# Mutations in a minibinder designed against a Mesorhizobium PilT-like protein

The target was the PilT-like protein of Mesorhizobium.

Target sequence: MSEGPNLLLDTCAMIFVANDSPIDPRASREISEAAYDGRLYLSPMSAWEIGIGVAKGRLNLPLAPLDFVDRFIERMSAKLSAVSPAILIASSNLPGPPHGDPMDRILMASARALDMVLVTRDEPILRYGRNGHLRTLAC

Starting binder sequence: GLSRAERKALVRPAVHATRRAIDELYERGEEAVARIGSGRLRRRAQEELDAAYRKANRDLFFFAKDL

Structure prediction before any mutation:
């Protein structure tokens, strides 16, 4: 019996969760349950985004980027989603099509290919989900 | 004694029951908040209810993770 869908956090959602920032309470409930059940995922692309954000001075963290990612995975019992050549290629051919930078498109393609719910606050991604192309959870 | 896996299996039903109770209290809280006539007071009460719900779910997760 399914305990619920796998959740994939976008990078901003990951940071909000890591900082205990206020998010939508129902999203918080779903994230907690997914974490407990082993259904909470990050993309390796979020590690890349965190690394470049710190390197360019756009993101300040209390830890080195890799330690921040490792701490989050351990604390939340999170898993890394696959980023395969098929997913990367699919990101260029998403139906719709969506507007978005390459990282957003890779996350959307990952969620579609791996049958996950993409957790995000980004309105363009949420709109793409409402159009039926992707399952999303607004945080 | 019980293994880690056996302990988790024993506790899991109680964790799920507790999670359901938290959800029921939140729903009842939302019903009560909806009856507040002042929009400003209703918004503040909803924010406090949301904060309590987030805290309860987070605390349950970390408690259960350590068992």
């Amino acid at each position: 019996m399914s305990e619920g869908p796998n959740l994939l956090l976008d990078t901003c959602a990951m940071i909000f969760v890591a900082n205990d920032s206020p998010i939508d309470p129902r999203a918080s409930r779903e994230i907690s349950e997914a974490a407990y059940d082993g259904r909470l995922y990050l993309s390796p692309m979020s590690a890349w985004e965190i690394g470049i954000g710190v390197a360019k001075g756009r993101l300040n963290l209390p830890l080195a980027p890799l330690d921040f990612v490792d701490r989050f995975i351990e604390r939340m019992s999170a898993k890394l989603s696959a980023v395969s050549p098929a997913i990367l290629i699919a990101s260029s051919n998403l139906p719709g099509p969506p507007h978005g930078d390459p990282m957003d498109r890779i996350l959307m393609a990952s969620a579609r290919a791996l049958d996950m719910v993409l957790v995000t606050r980004d309105e363009p991604i949420l709109r793409y989900g409402r159009n039926g192309h992707l399952r999303t959870l607004a945080c | 004694g019980l293994s880690r896996a056996e302990r988790k299996a024993l506790v899991r039903p109680a964790v799920h029951a507790t999670r359901r109770a938290i959800d029921e209290l939140y729903e009842r809280g939302e019903e009560a908040v909806a009856r507040i006539g002042s929009g400003r007071l209703r918004r503040r009460a909803q924010e406090e209810l949301d904060a309590a719900y987030r805290k309860a779910n987070r605390d349950l997760f970390f408690f259960a993770k350590d068992l």

All structures and outcomes described here were predicted rather than measured, and real binding may differ.

## The helical faces opposite target Arg29 and Tyr36

Predicted binding by the N57Y candidate trailed that of the starting design, which served as the template, the best design so far. Asn57, on the binder's second helix, had rested against target Arg29. With tyrosine there, the binder could not be placed reliably on the target, perhaps because the ring needed more room than the site offered.

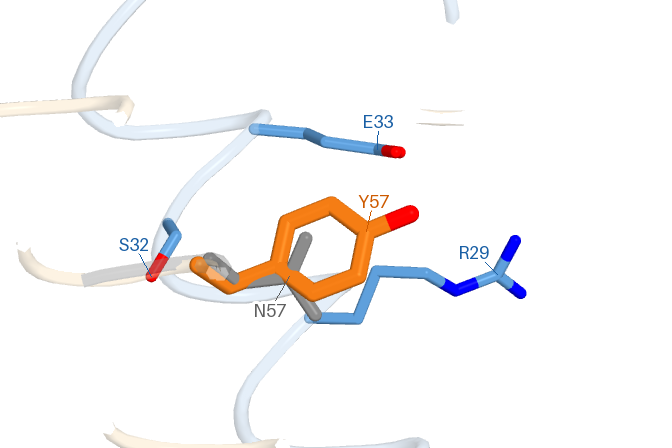
N57Y beside target Arg29, Ser32 and Glu33, with the old side chain in gray, the new one in orange and target residues in blue. The close-ups each come from a single predicted structure, whose polar contacts are dashed; the text follows the consensus of the predictions, so the two can differ.

For D23Q, the computed outcome relative to the template was a large loss of binding. Asp23, on the binder's first helix, had formed a salt bridge with target Arg29, and the candidate had no well-defined bound arrangement. Glutamine can form hydrogen bonds but is longer and uncharged, so the loss of the charge pair was the likely cause.

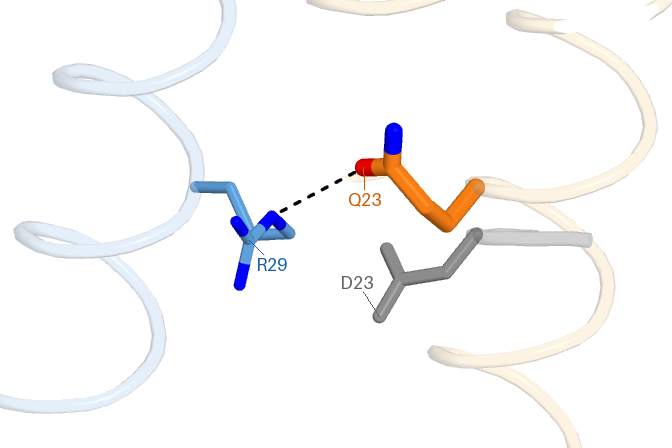
D23Q shown with target Arg29.

R54W+K65Q likely made a far poorer binder than the template. On the binder's second helix, Arg54 had lain against target Pro22, Pro25 and Ser28 and hydrogen-bonded to the backbone of target Ile23, while Lys65 had bonded to the backbone of target Glu74. The candidate's position on the target was uncertain. Disruption of those backbone bonds was a plausible reason, though neither mutation was tested alone.

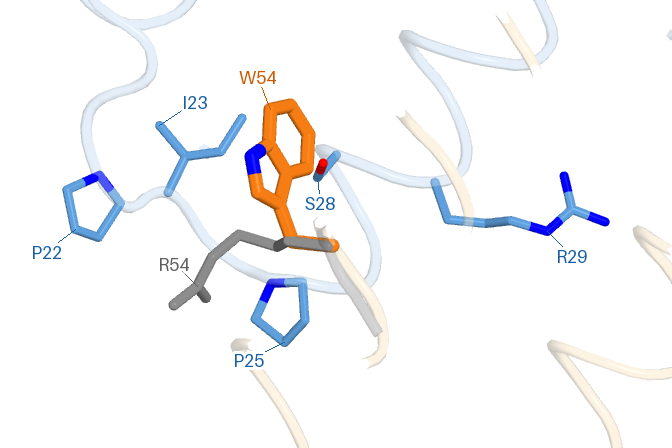
R54W laid onto the earlier design's pose, with target Pro22, Ile23, Pro25, Ser28 and Arg29.

When N57Q was modeled, it appeared to impair binding. Glutamine preserved the amide of binder Asn57 and added only a methylene group, yet the contact with target Arg29 gave way to a poorly defined complex. Together with the tyrosine result, this suggested that the site had little room for a longer side chain.

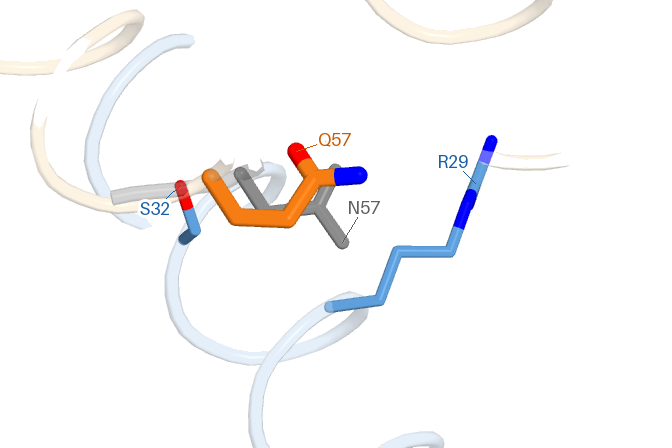
N57Q shown with target Arg29 and Ser32.

Predicted binding by V15R+R58K fell far behind that of the template. Val15, on the binder's first helix, had sat against target Tyr36, whereas Arg58, on its second, had only grazed target Asp20 and Ser32. No dependable complex emerged. A long, charged arginine may have suited the aromatic ring less well than a compact valine, but a contribution from R58K could not be excluded.

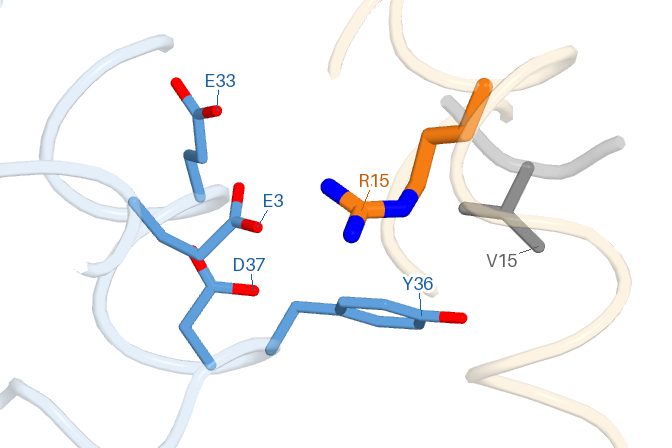
V15R among target Glu3, Glu33, Tyr36 and Asp37.

With the template as the point of comparison, the expected outcome for A64G was a loss. Ala64, near the end of the binder's second helix, had also touched target Tyr36, and the glycine candidate could not be positioned with confidence. Glycine lacks the methyl group and tends to destabilize helices, and either effect may have mattered.

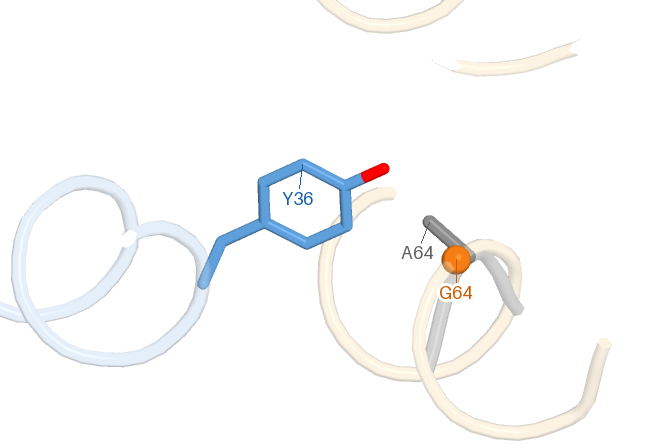
A64G beside target Tyr36.

## Along the binder's first helix

R4E likely made a better binder than the template, and it was carried forward. Neither arginine nor glutamate at binder position 4 made a persistent contact with the target, so the contacts did not explain the gain. One possibility was helix stabilization, since a negative charge near the amino terminus of a helix complements its dipole.

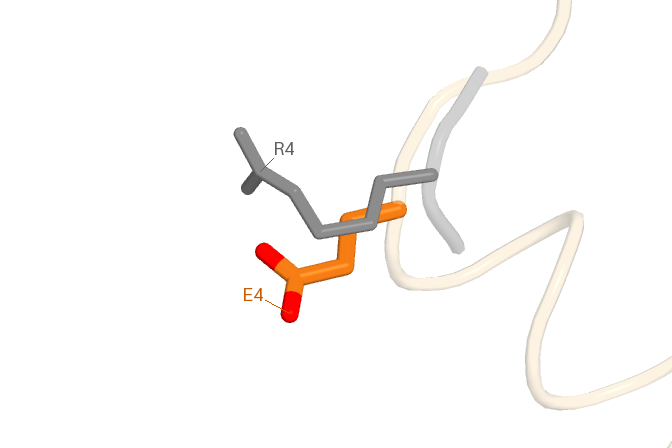
R4E, with no target residue close enough to be drawn.

Modeled on this new template, E30L appeared to weaken binding. Binder Glu30 had formed a salt bridge with target Arg26, which leucine only brushed. Binder Asp23 also lost its close packing against target Arg29. A hydrophobic side chain seemed a poor substitute for an acid opposite this basic part of the target.

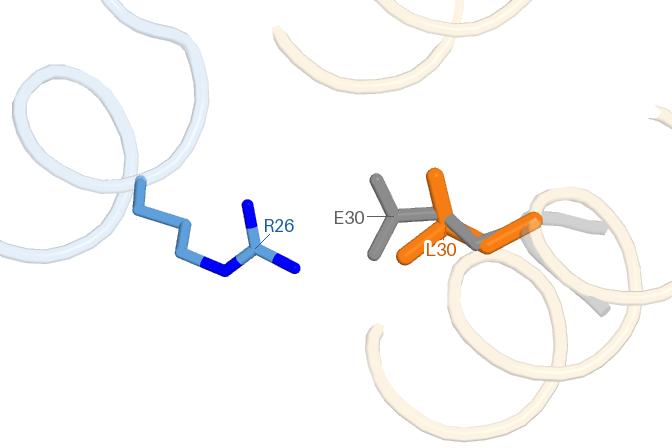
E30L beside target Arg26.

Predicted binding by R7Q+R19F far surpassed that of the template, and both mutations joined R4E in a new template. Binder position 7 had no lasting target contact before or after. Binder Arg19 had lain against target Arg29 and Glu33, bringing two positive charges close together, whereas Phe19 covered the same residues and target Ser32 without that repulsion.

Nearby, binder His16 gained packing and a hydrogen bond with target Glu33, and binder Arg12 recovered a salt bridge to target Glu3 seen in the starting design. The contacts thus pointed to the phenylalanine, whose flat ring suits stacking against arginine, although the two mutations were not separated.

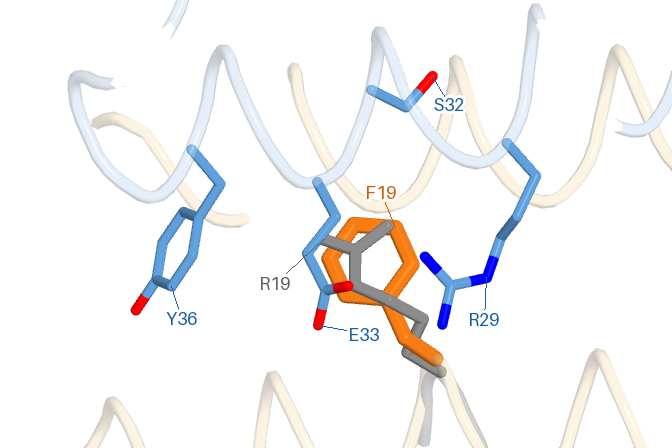
R19F among target Arg29, Ser32, Glu33 and Tyr36.

## Packing against target Pro25 and Tyr36

The computed outcome for Y53V was a loss against the updated template. Tyr53, on the binder's second helix, had spanned target Pro25 and Arg29, but valine reached only the proline. Binder Arg54 shifted its packing from target Pro25 and Ser28 to Ile23. New contacts from binder Tyr26 to target Arg26 and from binder Asn57 to target Ser28 apparently did not compensate for the missing ring.

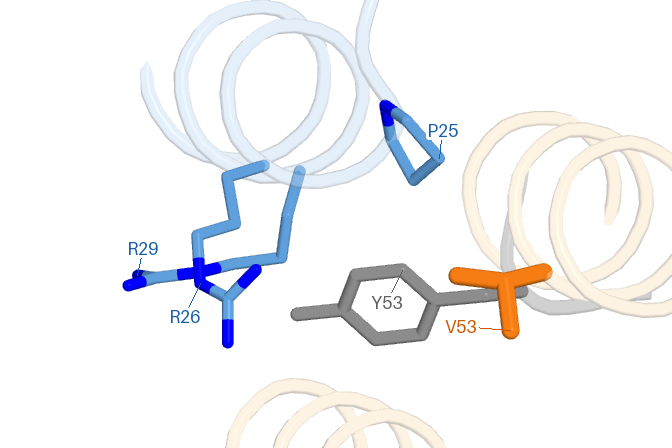
Y53V shown with target Pro25, Arg26 and Arg29.

A64L likely gave a poorer binder than the template. Leucine met target Tyr36 as alanine had, and binder Tyr26 gained a contact with target Arg26, so the contacts offered no clear reason for the decline. Since glycine had also fared worse, binder position 64 seemed to favor a side chain about the size of a methyl group.

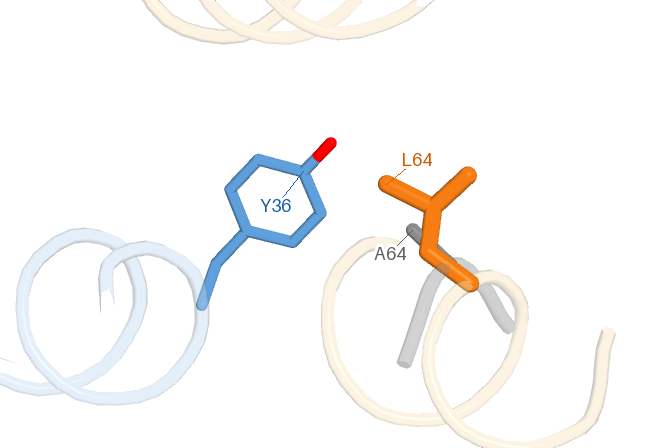
A64L beside target Tyr36.

When V15W+D50L was modeled, it appeared to impair binding severely. Binder Val15 had contacted target Tyr36, and Asp50, on the binder's second helix, had contacted target Pro25. The candidate had no reliable placement. Both replacements of Val15 were much larger than valine, which was consistent with crowding at the tyrosine, but each came with a second mutation that may have shared responsibility.

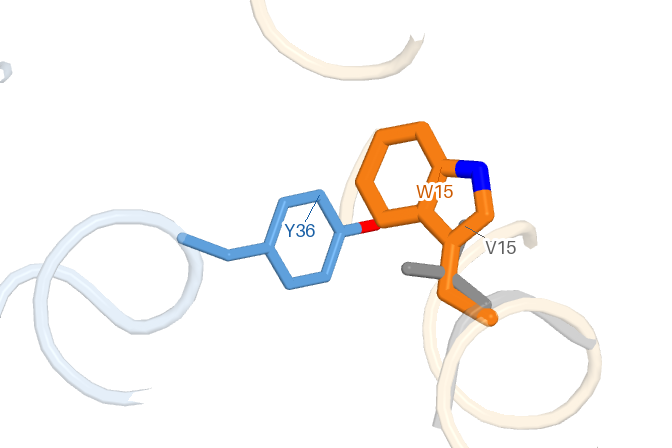
V15W laid onto the earlier design's pose, with target Tyr36.

## The second helix and the surface toward target Arg75 and Met76

Predicted binding by F61Y resembled that of the template, which was retained. Binder Phe61 had nestled among target Ala35, Tyr36 and Met76. Tyrosine kept those contacts, reached target Arg75, and added hydrogen bonds to the target backbone at Arg75, Met76 and Ser77 and to the Ser77 side chain. These bonds may only have repaid the cost of removing water from the hydroxyl group.

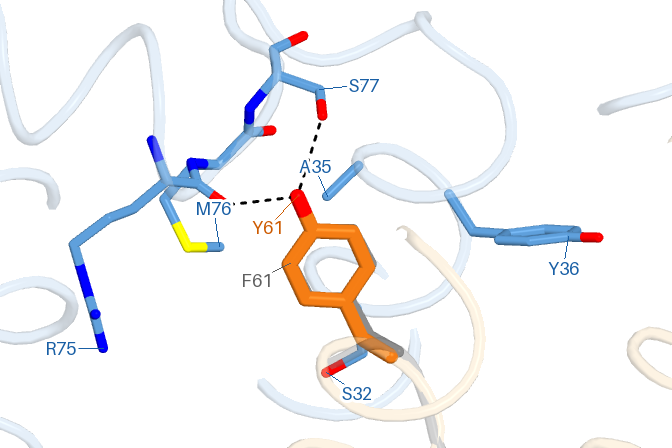
F61Y among target Ser32, Ala35, Tyr36, Arg75, Met76 and Ser77.

For R58A+F61W, the expected outcome was a large loss. In the current template, binder Arg58 formed a salt bridge with target Asp20, whereas alanine merely skimmed target Ser32. Binder Trp61 kept the partners of phenylalanine and added target Ser32, but neighboring binder Phe62 lost its contacts with target Arg75 and Met76. The missing charge pair, displacement by the larger ring, or both could have been responsible.

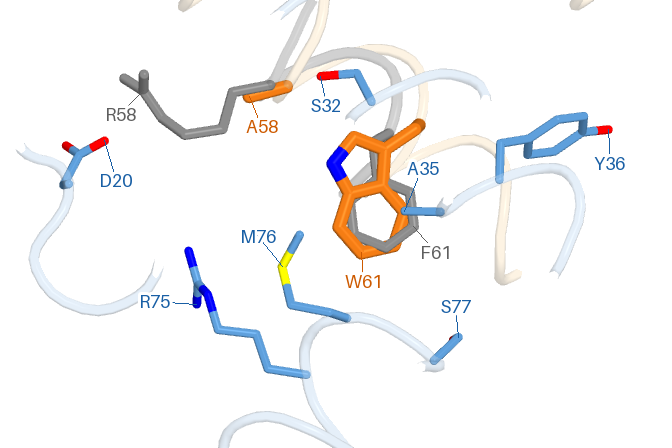
R58A+F61W with target residues including Asp20, Ser32, Tyr36, Arg75 and Met76.

D50F+F61S likely produced a far poorer binder than the template, and its bound arrangement was unresolved. Serine was probably too small and polar to replace binder Phe61 against target Ala35, Tyr36 and Met76. However, this candidate shared with V15W+D50L a hydrophobic replacement for binder Asp50, beside target Pro25, so that mutation also remained a possible cause.

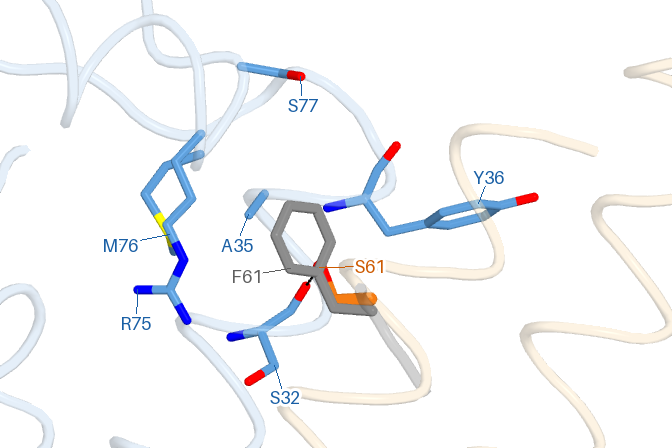
F61S among target Ser32, Ala35, Tyr36, Arg75, Met76 and Ser77.

In the model, N57V+F63I appeared to leave binding essentially unaffected, and it was not carried forward. Binder Val57 kept the contact of asparagine with target Arg29 and added target Ser28 and Ser32, while binder position 63 made no sustained contact with either side chain. Set against the losses with tyrosine and glutamine, this suggested that compactness mattered more than polarity at position 57.

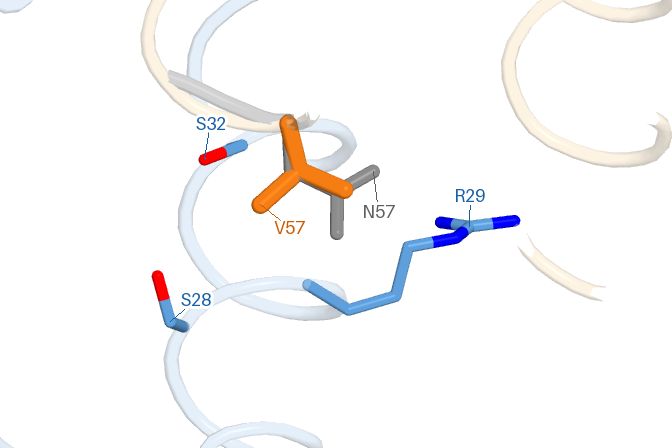
N57V shown with target Ser28, Arg29 and Ser32.

## The binder's aromatic contacts across both helices

Predicted binding by H16N+F62E trailed that of the template by a wide margin. Binder His16 had hydrogen-bonded to target Glu33 and Asp37, whereas asparagine made only glancing contacts, and the salt bridge from binder Arg12 to target Glu3 disappeared. Binder Glu62 traded the packing of phenylalanine against target Arg75 and Met76 for a salt bridge with that arginine, whose backbone also accepted a hydrogen bond from binder Lys65. The new polar contacts apparently could not offset the losses, though the cost could not be divided between the mutations.

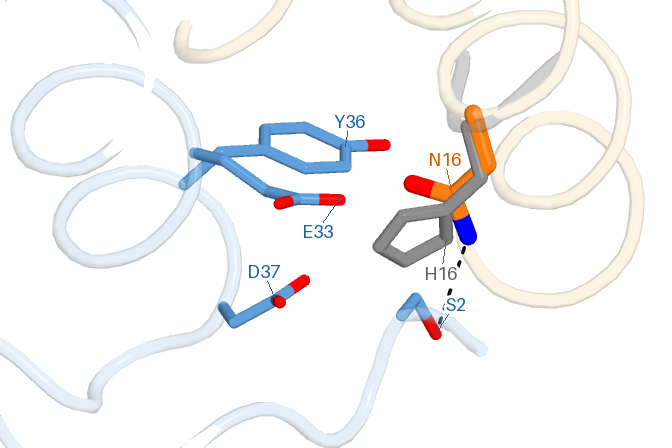
H16N among target Ser2, Glu33, Tyr36 and Asp37.

The computed outcome for E4R+F19R, which restored two starting residues, was a large loss. Binder position 4 still had no stable target contact, but binder Arg19 again approached the like charge of target Arg29. The contacts of binder His16 with target Glu33 and of binder Arg12 with target Glu3 were lost. Because binder Gln7 remained, R7Q alone could not sustain the earlier gains. This supported a role for Phe19 without separating it from that of Glu4.

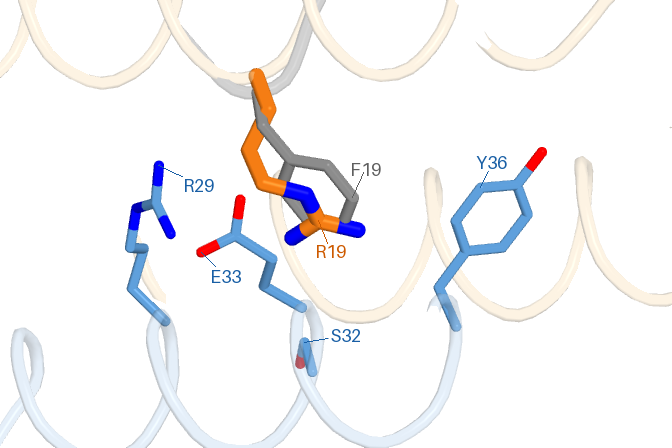
F19R among target Arg29, Ser32, Glu33 and Tyr36.

Y53Q likely made a far poorer binder than the template. Like valine at this position, glutamine touched target Pro25 but lost target Arg29, and binder Arg54 again parted from the proline. The two results suggested that a broad ring was needed to span both target residues, and the greater polarity of glutamine may have made it the poorer substitute.

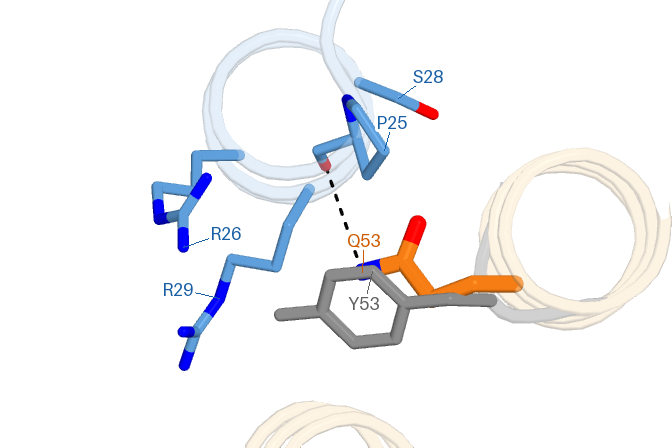
Y53Q shown with target Pro25, Arg26, Ser28 and Arg29.

## The interface as a whole

The best design carried R4E+R7Q+R19F. It was predicted to bind far better than the starting design, and its interface was modeled with confidence.

Final binder sequence: GLSEAEQKALVRPAVHATFRAIDELYERGEEAVARIGSGRLRRRAQEELDAAYRKANRDLFFFAKDL

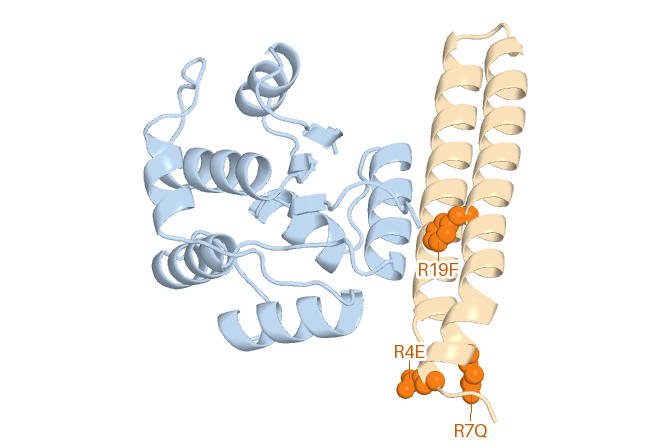
The whole final complex, with the target in pale blue, the binder in pale orange and the side chains that differ from the start as orange spheres.

The predictions favored a binder that met the target's arginines with acids and aromatic rings. Binder Asp23 and Glu30 paired with target Arg29 and Arg26, respectively, while binder Phe19 and Tyr53 both lay against target Arg29. Removing either acid or the ring at position 53 was disfavored, and a positive charge at position 19 appeared best avoided. Away from the interface, glutamate was preferred to arginine at binder position 4.

Around target Tyr36 and Met76, the predictions favored closely fitted nonpolar groups on the binder: alanine at 64, phenylalanine or tyrosine at 61 and, on the evidence of paired mutations, valine at 15 and phenylalanine at 62. Paired mutations likewise gave tentative support for keeping binder His16 opposite target Glu33 and Asp37, binder Asp50 and Arg54 near target Pro25, and binder Arg58 beside target Asp20. Binder position 57 called for a compact residue such as asparagine or valine. Added bulk at positions 57 and 64, and probably at 15, was best avoided, and extra hydrogen bonds did not in themselves improve predicted binding.